Student: How does a binder grip a surface where exposed aromatic side chains lie among arginines and lysines? It has to cover greasy groups while accommodating positive charge. That is the problem at this site on the energy transducer TonB from Parvibaculum sp.

The target sequence is: PRNAPAFRLASPAPMPPVEAPSAPSISAETRAAGIRAYGSLVWRRIAERKPKGIHLPGTAYVNFALTDEGAIAAIRVARSSGNPELDAMALRTIEAAAPFDPPPPGLTSQDLVFEIPFNFR

The starting minibinder, 67 residues long, is: NPSLEELFKEFVKKYGNEELAKKFFSKENFEEFKKELGLSDEEALEELKFFFEWLAKQLGLDKKLKQ

Modelled complex:
């Protein structure tokens, strides 16, 4: 399944070595804060799109990757809920939440890979 | 029932990074996270755990070999 030039964003060098001035690179703390803040926005956007009034047992884990523009580059069910309808709703919800806000600068493609539990309890 | 304090302690024990744990498991951050997701306290604590486990992986903190 040779699919997805868009799914091959894992290789690019991070932005810091662009012979940036001796000014500090993104610190580990700044990067951590950025990842946390962006992840929270992604989680929230998905929650806003989550169908209401549905109550199903089970939890699906969905793995997805975003581009530096906030679009979905890849998506799959990493761990099935045991319920194909729940799994499908999880995928649809995340796809409907895209495109997400563009991530802040300084994040790598690995920073934009998410795994989110999805349930309707 | 695990509390926010228990999650903080588990994070520090597992990942060895108290400064990040203070940022992630503050009461202010939890309340904001809970409101944004529309969840009960118990649901929000579970989601926060998953969110920060994901975050720890992104930051390389889940690898004890890393300095």
């Amino acid at each position: 399944p040779r699919n997805a030039p868009a799914f091959r964003l894992a290789s690019p060098a991070p932005m810091p070595p662009v012979e940036a001035p001796s000014a500090p690179s993104i610190s580990a703390e700044t990067r951590a804060a950025g990842i946390r803040a962006y992840g929270s926005l992604v989680w929230r956007r998905i929650a806003e799109r989550k169908p209401k009034g549905i109550h199903l047992p089970g939890t699906a884990y969905v793995n997805f990757a975003l581009t530096d523009e906030g679009a979905i580059a890849a998506i799959r069910v990493a761990r099935s809920s045991g319920n194909p309808e729940l799994d499908a709703m999880a995928l649809r919800t995340i796809e409907a939440a895209a495109p997400f806000d563009p991530p802040p600068p300084g994040l790598t493609s690995q920073d934009l890979v998410f795994e989110i539990p999805f349930n309707f309890r | 029932n695990p509390s926010l304090e228990e999650l903080f302690k588990e994070f520090v024990k597992k990942y060895g990074n108290e400064e990040l744990a203070k940022k992630f498991f503050s009461k202010e951050n939890f309340e904001e996270f809970k409101k944004e997701l529309g969840l009960s306290d118990e649901e929000a604590l579970e989601e926060l755990k998953f969110f920060f486990e994901w975050l720890a992986k992104q930051l390389g903190l889940d690898k004890k070999l890393k300095q």

Tutor: Every structure and binding outcome here is a computed prediction, with no assay behind it. In the starting model, binder helix 4 lays F51, W54 and L55 along the target helix that carries I35, R36, G39, S40 and W43. Each design is compared with the parent sequence, meaning the best so far. Residues belong to the binder unless I assign them to the target.

Student: Is predicted binding stronger or weaker with F51→Y/L55→H?

Tutor: Weaker. In the parent sequence, F51 covers target R36, G39, S40 and W43, while L55 rests against target I35 and R36. Both edits add polar groups that may be costly to bury, but the design cannot be placed reliably enough to check.

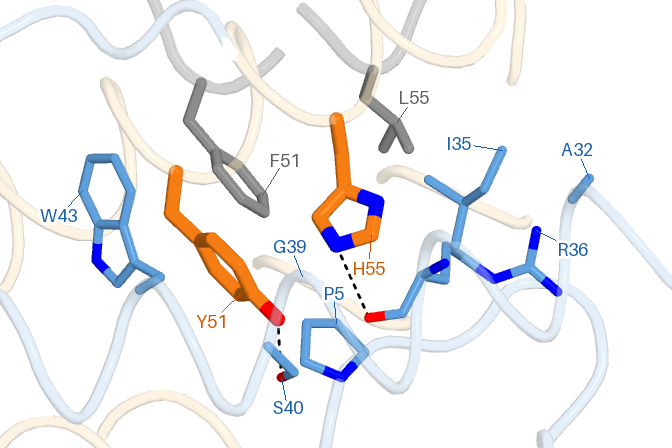
F51→Y/L55→H near target I35, R36, S40 and W43, with old side chains gray, new ones orange and target residues blue. Throughout, dashed lines are the polar contacts of just the one model drawn; the text counts only contacts that most of the models share.

Student: Suppose L20→M/Q58→Y is present. Is a poorer binder expected?

Tutor: Yes, a poorer one. L20 in helix 2 has no lasting contact, whereas Q58 in helix 4 hydrogen-bonds to the backbone of target Q110. A bulky tyrosine may fail to reproduce that bond, though the new arrangement is uncertain.

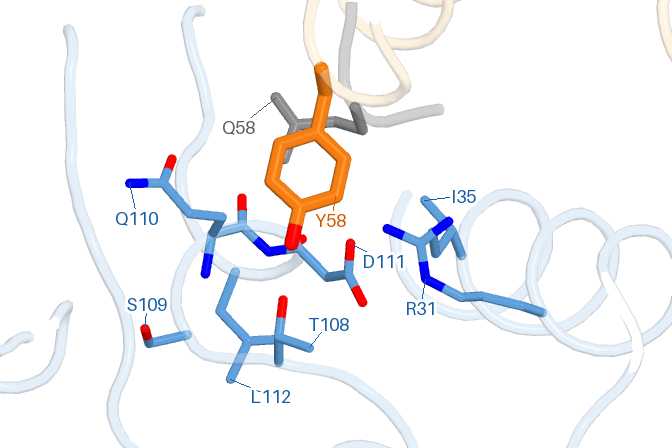
Q58→Y overlaid on the parent pose, near target I35, Q110 and D111.

Student: Which label fits the prediction for K23→H/L37→W/W54→Y: beneficial, detrimental or neutral?

Tutor: Detrimental. K23 in helix 2 forms a salt bridge with target E29, and L37 in helix 3 touches target W43. W54 contacts target I35, G39, W43 and F114 and hydrogen-bonds to the backbone of target V113. With all three changed and no dependable model, the blame cannot be divided.

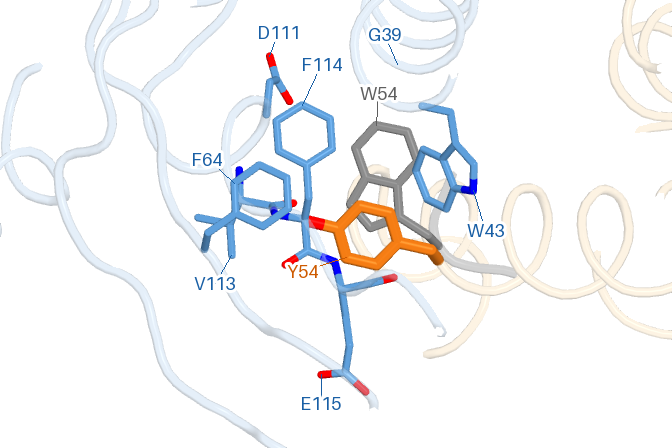
W54→Y overlaid on the parent pose, near target G39, W43, V113 and F114.

Student: Does E47→Q/Q58→E make computed binding stronger or weaker?

Tutor: Weaker. E47 in helix 4 only grazes target W43, P117 and N119. Glutamate at 58 lacks glutamine's hydrogen-bond donor, which could cost the link to the target backbone. The new contacts are unresolved, so that is an inference.

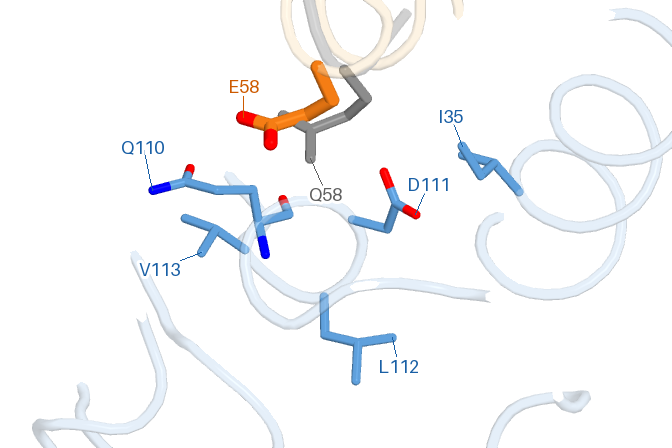
Q58→E overlaid on the parent pose, beside target Q110, D111 and V113.

Student: With F50→D/F51→M/W54→F, is the modelled binder poorer?

Tutor: No, a far better one, and it becomes the parent sequence. Where F50 touches target P117, D50 also meets target W43 and hydrogen-bonds to target N119. Flexible M51 keeps target S40 and W43. F54 keeps target G39, W43 and F114 but gives up tryptophan's backbone bond.

The binder also shifts: E47 settles against target W43, Q58 against target F114, and L55 moves from target I35 and R36 to G39. Smaller side chains may let helix 4 seat better, but no single edit can take the credit.

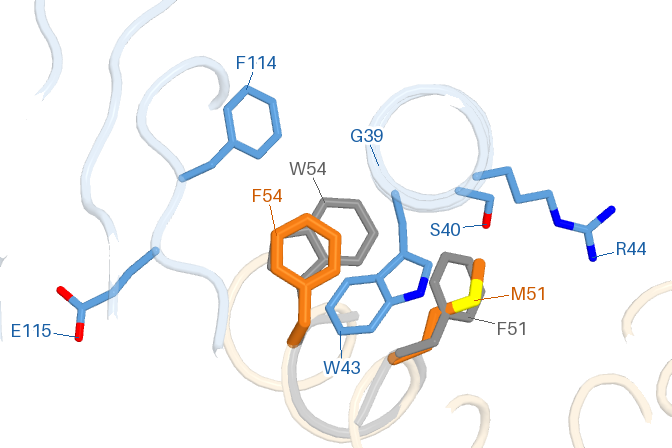
W54→F/F51→M near target G39, S40, W43 and F114, with the old binder overlaid on the new pose.

Student: Is K27→E/K49→R predicted to be beneficial, detrimental or neutral?

Tutor: Neutral, so the edits are not kept. Neither position, in helices 3 and 4 respectively, holds a target contact before or after. Elsewhere F54 reaches target I116 and L59 reaches target R36, without evident benefit.

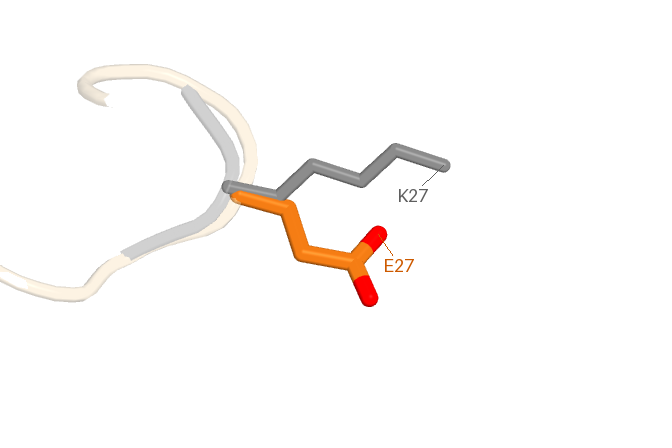
K27→E, with no target residue close enough to draw.

Student: Stronger or weaker: what is expected of M51→L/L55→Q?

Tutor: Much weaker. M51 lies against target S40 and W43, and L55 covers target G39. Branched leucine may fit less well than methionine, and glutamine puts a polar amide over the flat patch that glycine leaves. No trustworthy complex emerges to distinguish these ideas.

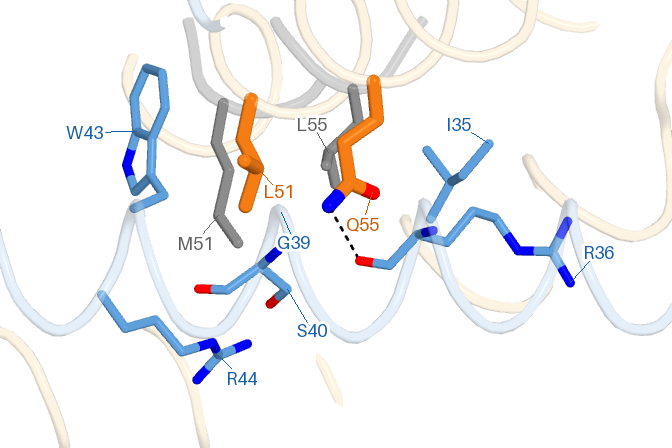
M51→L/L55→Q beside target R36, G39, S40 and W43.

Student: Suppose the design carries E47→Y/M51→Q/Q58→L. Is it predicted to bind more poorly?

Tutor: Yes, far more poorly. E47 hydrogen-bonds to target W43 and pairs with target K50, while Q58 now bonds to the backbone of target D111. The edits remove that charge and that amide and make position 51 more polar. Any of these could matter, and the design's placement is unclear.

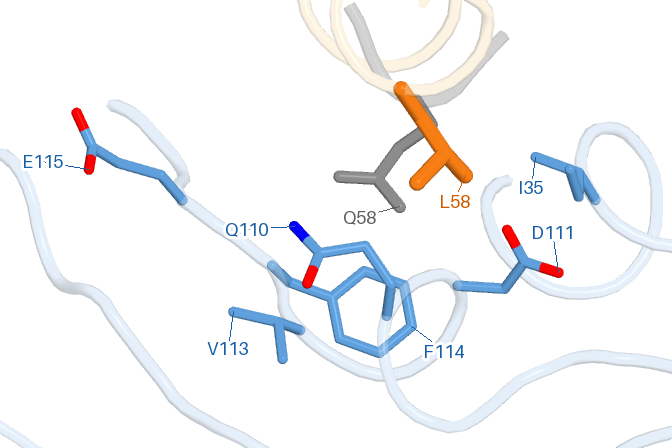
Q58→L overlaid on the parent pose, near target D111, V113 and F114.

Student: What label does the prediction give K23→E/N29→T/K35→R?

Tutor: Neutral, and the parent sequence stays. K23 sits near the like charge of target R36; E23 removes that opposition but only brushes the arginine. In helix 3, T29 loses a faint contact with target R44, and position 35 stays out of contact. Even a new salt bridge from E32 to target R44 brings no net gain.

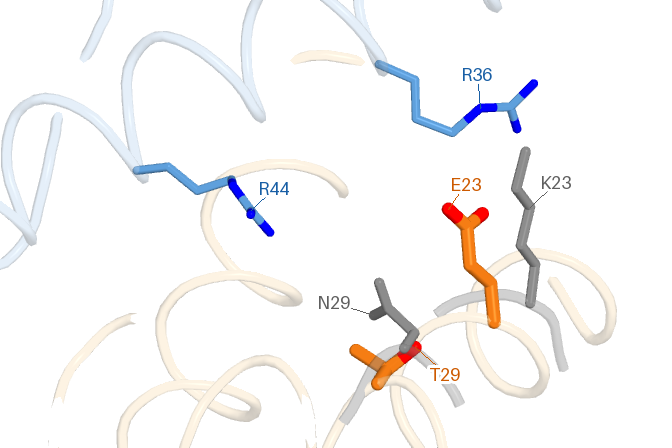
K23→E/N29→T with target R36 and R44.

Student: Is modelled binding stronger or weaker for F52→M/K66→Q?

Tutor: Much stronger, and both edits carry forward. Yet neither position 52 in helix 4 nor loop position 66 steadily touches the target, before or after. Elsewhere F24 gains target S40, F54 gains target I116, and K23 no longer crowds target R36. The effect may be indirect; the contacts do not explain its size.

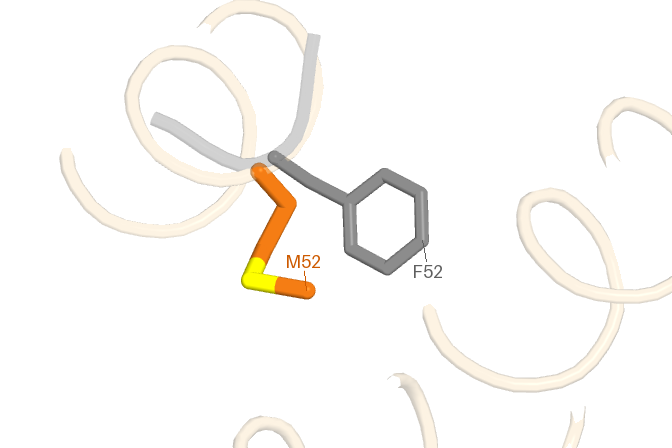
F52→M, with no target residue near enough to show.

Student: Would E46→K/L59→A make a poorer binder in the prediction?

Tutor: Yes, a far poorer one. In helix 4, E46 forms a salt bridge with target R121, and L59 nestles against target A32 and I35. The design has no reliable docking position, but lysine would plausibly repel the arginine, and alanine would cover less nonpolar surface.

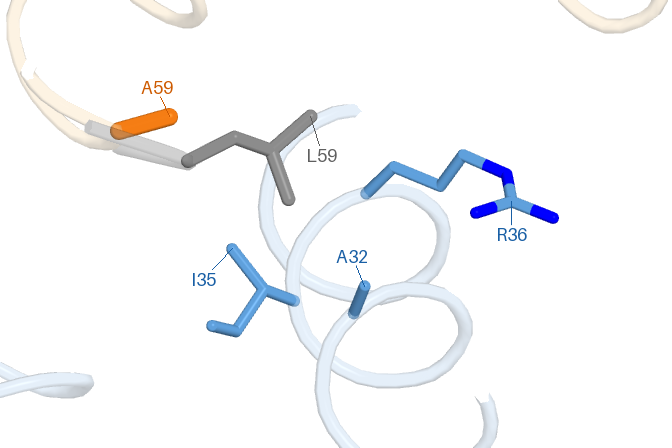
L59→A overlaid on the parent pose, near target A32, I35 and R36.

Student: Choose a predicted label for F33→Y/F54→V: beneficial, detrimental or neutral.

Tutor: Strongly detrimental. F33 in helix 3 leans on target R44, and F54 spans target G39, W43, F114 and I116. Valine is probably too short for that space and is less suited to a helix. The hydroxyl added at 33 may also hurt, and the bound arrangement is uncertain.

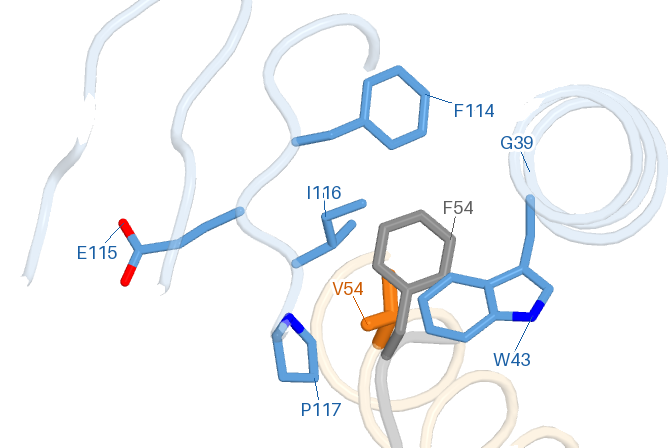
F54→V among target G39, W43, F114 and I116.

Student: And N1→S/K23→E: stronger or weaker computed binding?

Tutor: Stronger, giving a new parent sequence. Position 1 makes no steady contact either way. Where K23 only skims target R36, E23 forms a salt bridge with it, and E36 gains one with target R45. Charge pairing is the likely reason, although K23→E also appears in an earlier neutral design, so its value may depend on the surrounding sequence.

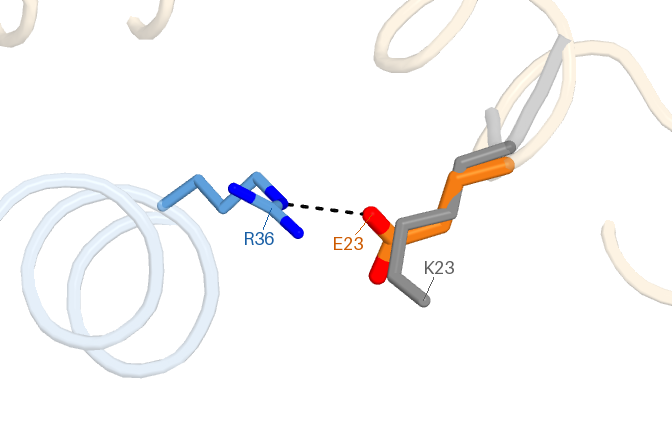
K23→E beside target R36.

Student: Suppose K27→E/D50→K/M51→F is present. Is the expected binding poorer?

Tutor: Yes, far poorer. K27 has no regular partner, but D50 touches target W43, bonds to target N119 and pairs with target R121. Lysine there would face a like charge, while phenylalanine at 51 may crowd target S40 and W43. Both are inferences, since the model settles on no clear complex.

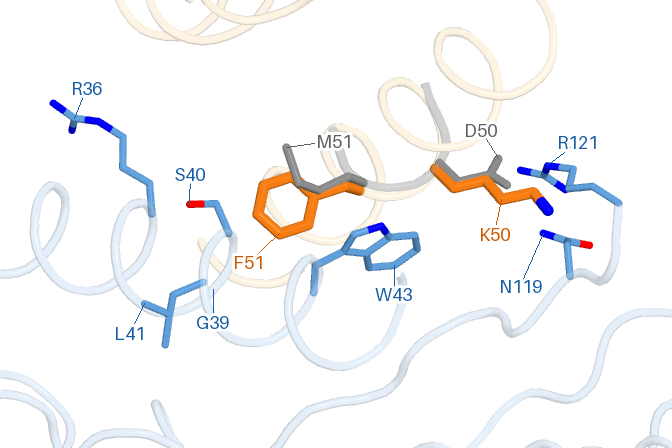
D50→K/M51→F overlaid on the parent pose, near target S40, W43, N119 and R121.

Student: Is E36→R/L39→V/L59→E computed as beneficial, detrimental or neutral?

Tutor: Strongly detrimental. E36 in helix 3 pairs with target R44 and R45, despite lying near target E48. Arginine there gains target E48 but loses those bridges and faces the positive charge of target R44. Loop position 39 grazes target K52 either way. E59 abandons leucine's packing against target A32 and I35 to pair with target R36, which loses its bridge to E23. The new salt bridges apparently fail to repay what they displace.

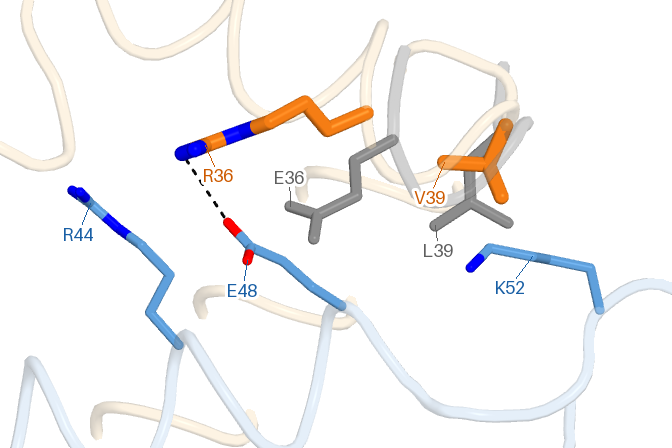
E36→R/L39→V near target R44, E48 and K52, with the old binder overlaid on the new pose.

Student: Which word suits predicted binding for E47→F/D50→W/M51→F, stronger or weaker?

Tutor: Weaker, by a wide margin. All three parent residues touch target W43, and the two acids pair with target K50 and R121. Aromatic replacements cannot make those salt bridges and may overfill the space, though their positions cannot be modelled with confidence.

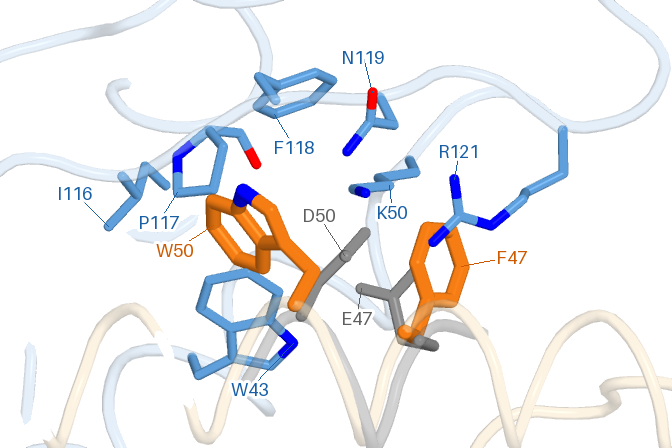
E47→F/D50→W overlaid on the parent pose, near target W43, K50, N119 and R121.

Student: With D50→Y/M51→F, is a poorer binder predicted?

Tutor: Yes, a much poorer one. Y50 lies against target W43 and P117 but lacks aspartate's bonds to target N119 and R121. F51 retains methionine's partners, target S40 and W43. Elsewhere F24, F33 and E36 lose their respective contacts with target S40, R44 and R45, suggesting that the added bulk disturbs the neighbouring helices' fit.

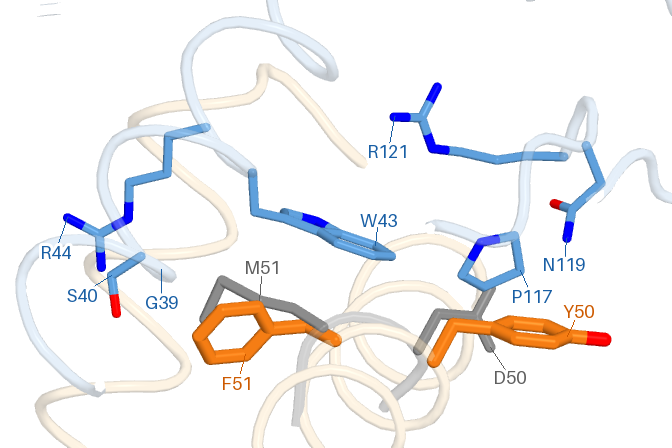
D50→Y/M51→F near target S40, W43, P117, N119 and R121.

Student: Which design comes out best overall?

Tutor: The one carrying N1→S/K23→E/F50→D/F51→M/F52→M/W54→F/K66→Q, which has a confidently modelled interface and is predicted to bind far better than the start.

Its sequence is: SPSLEELFKEFVKKYGNEELAKEFFSKENFEEFKKELGLSDEEALEELKDMMEFLAKQLGLDKKLQQ

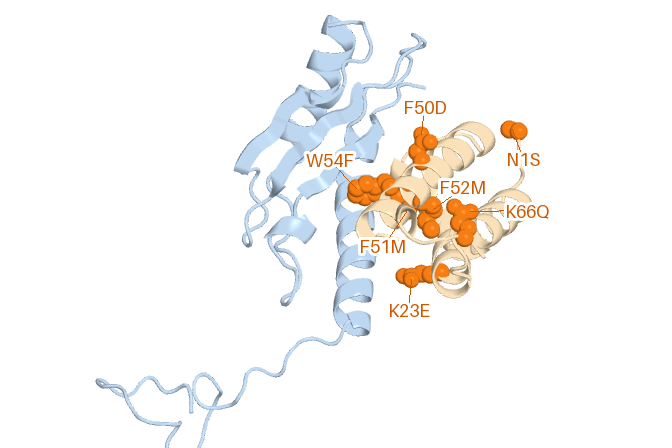
The whole final complex, with the target pale blue, the binder pale orange and side chains that differ from the start as orange spheres.

Student: So what does this target want from a binder?

Tutor: The predictions favor a nonpolar face of moderate bulk on helix 4. That means flexible M51 against target S40 and W43, aromatic F54 among target G39, W43, F114 and I116, and leucines at 55 and 59 along the target helix. Glutamine at 58 sits beside target F114. Around that face they favor acids matched to the target's bases: E23 with target R36, E36 with target R44 and R45, E47 with target K50, and E46 and D50 with target R121.

Because the edits come in groups, each individual preference is an inference. Taken together, the predictions argue against reversing those acids or swapping them for aromatics, against rings at 50 and 51, against shrinking F54 or L59, and against polar replacements on the nonpolar face.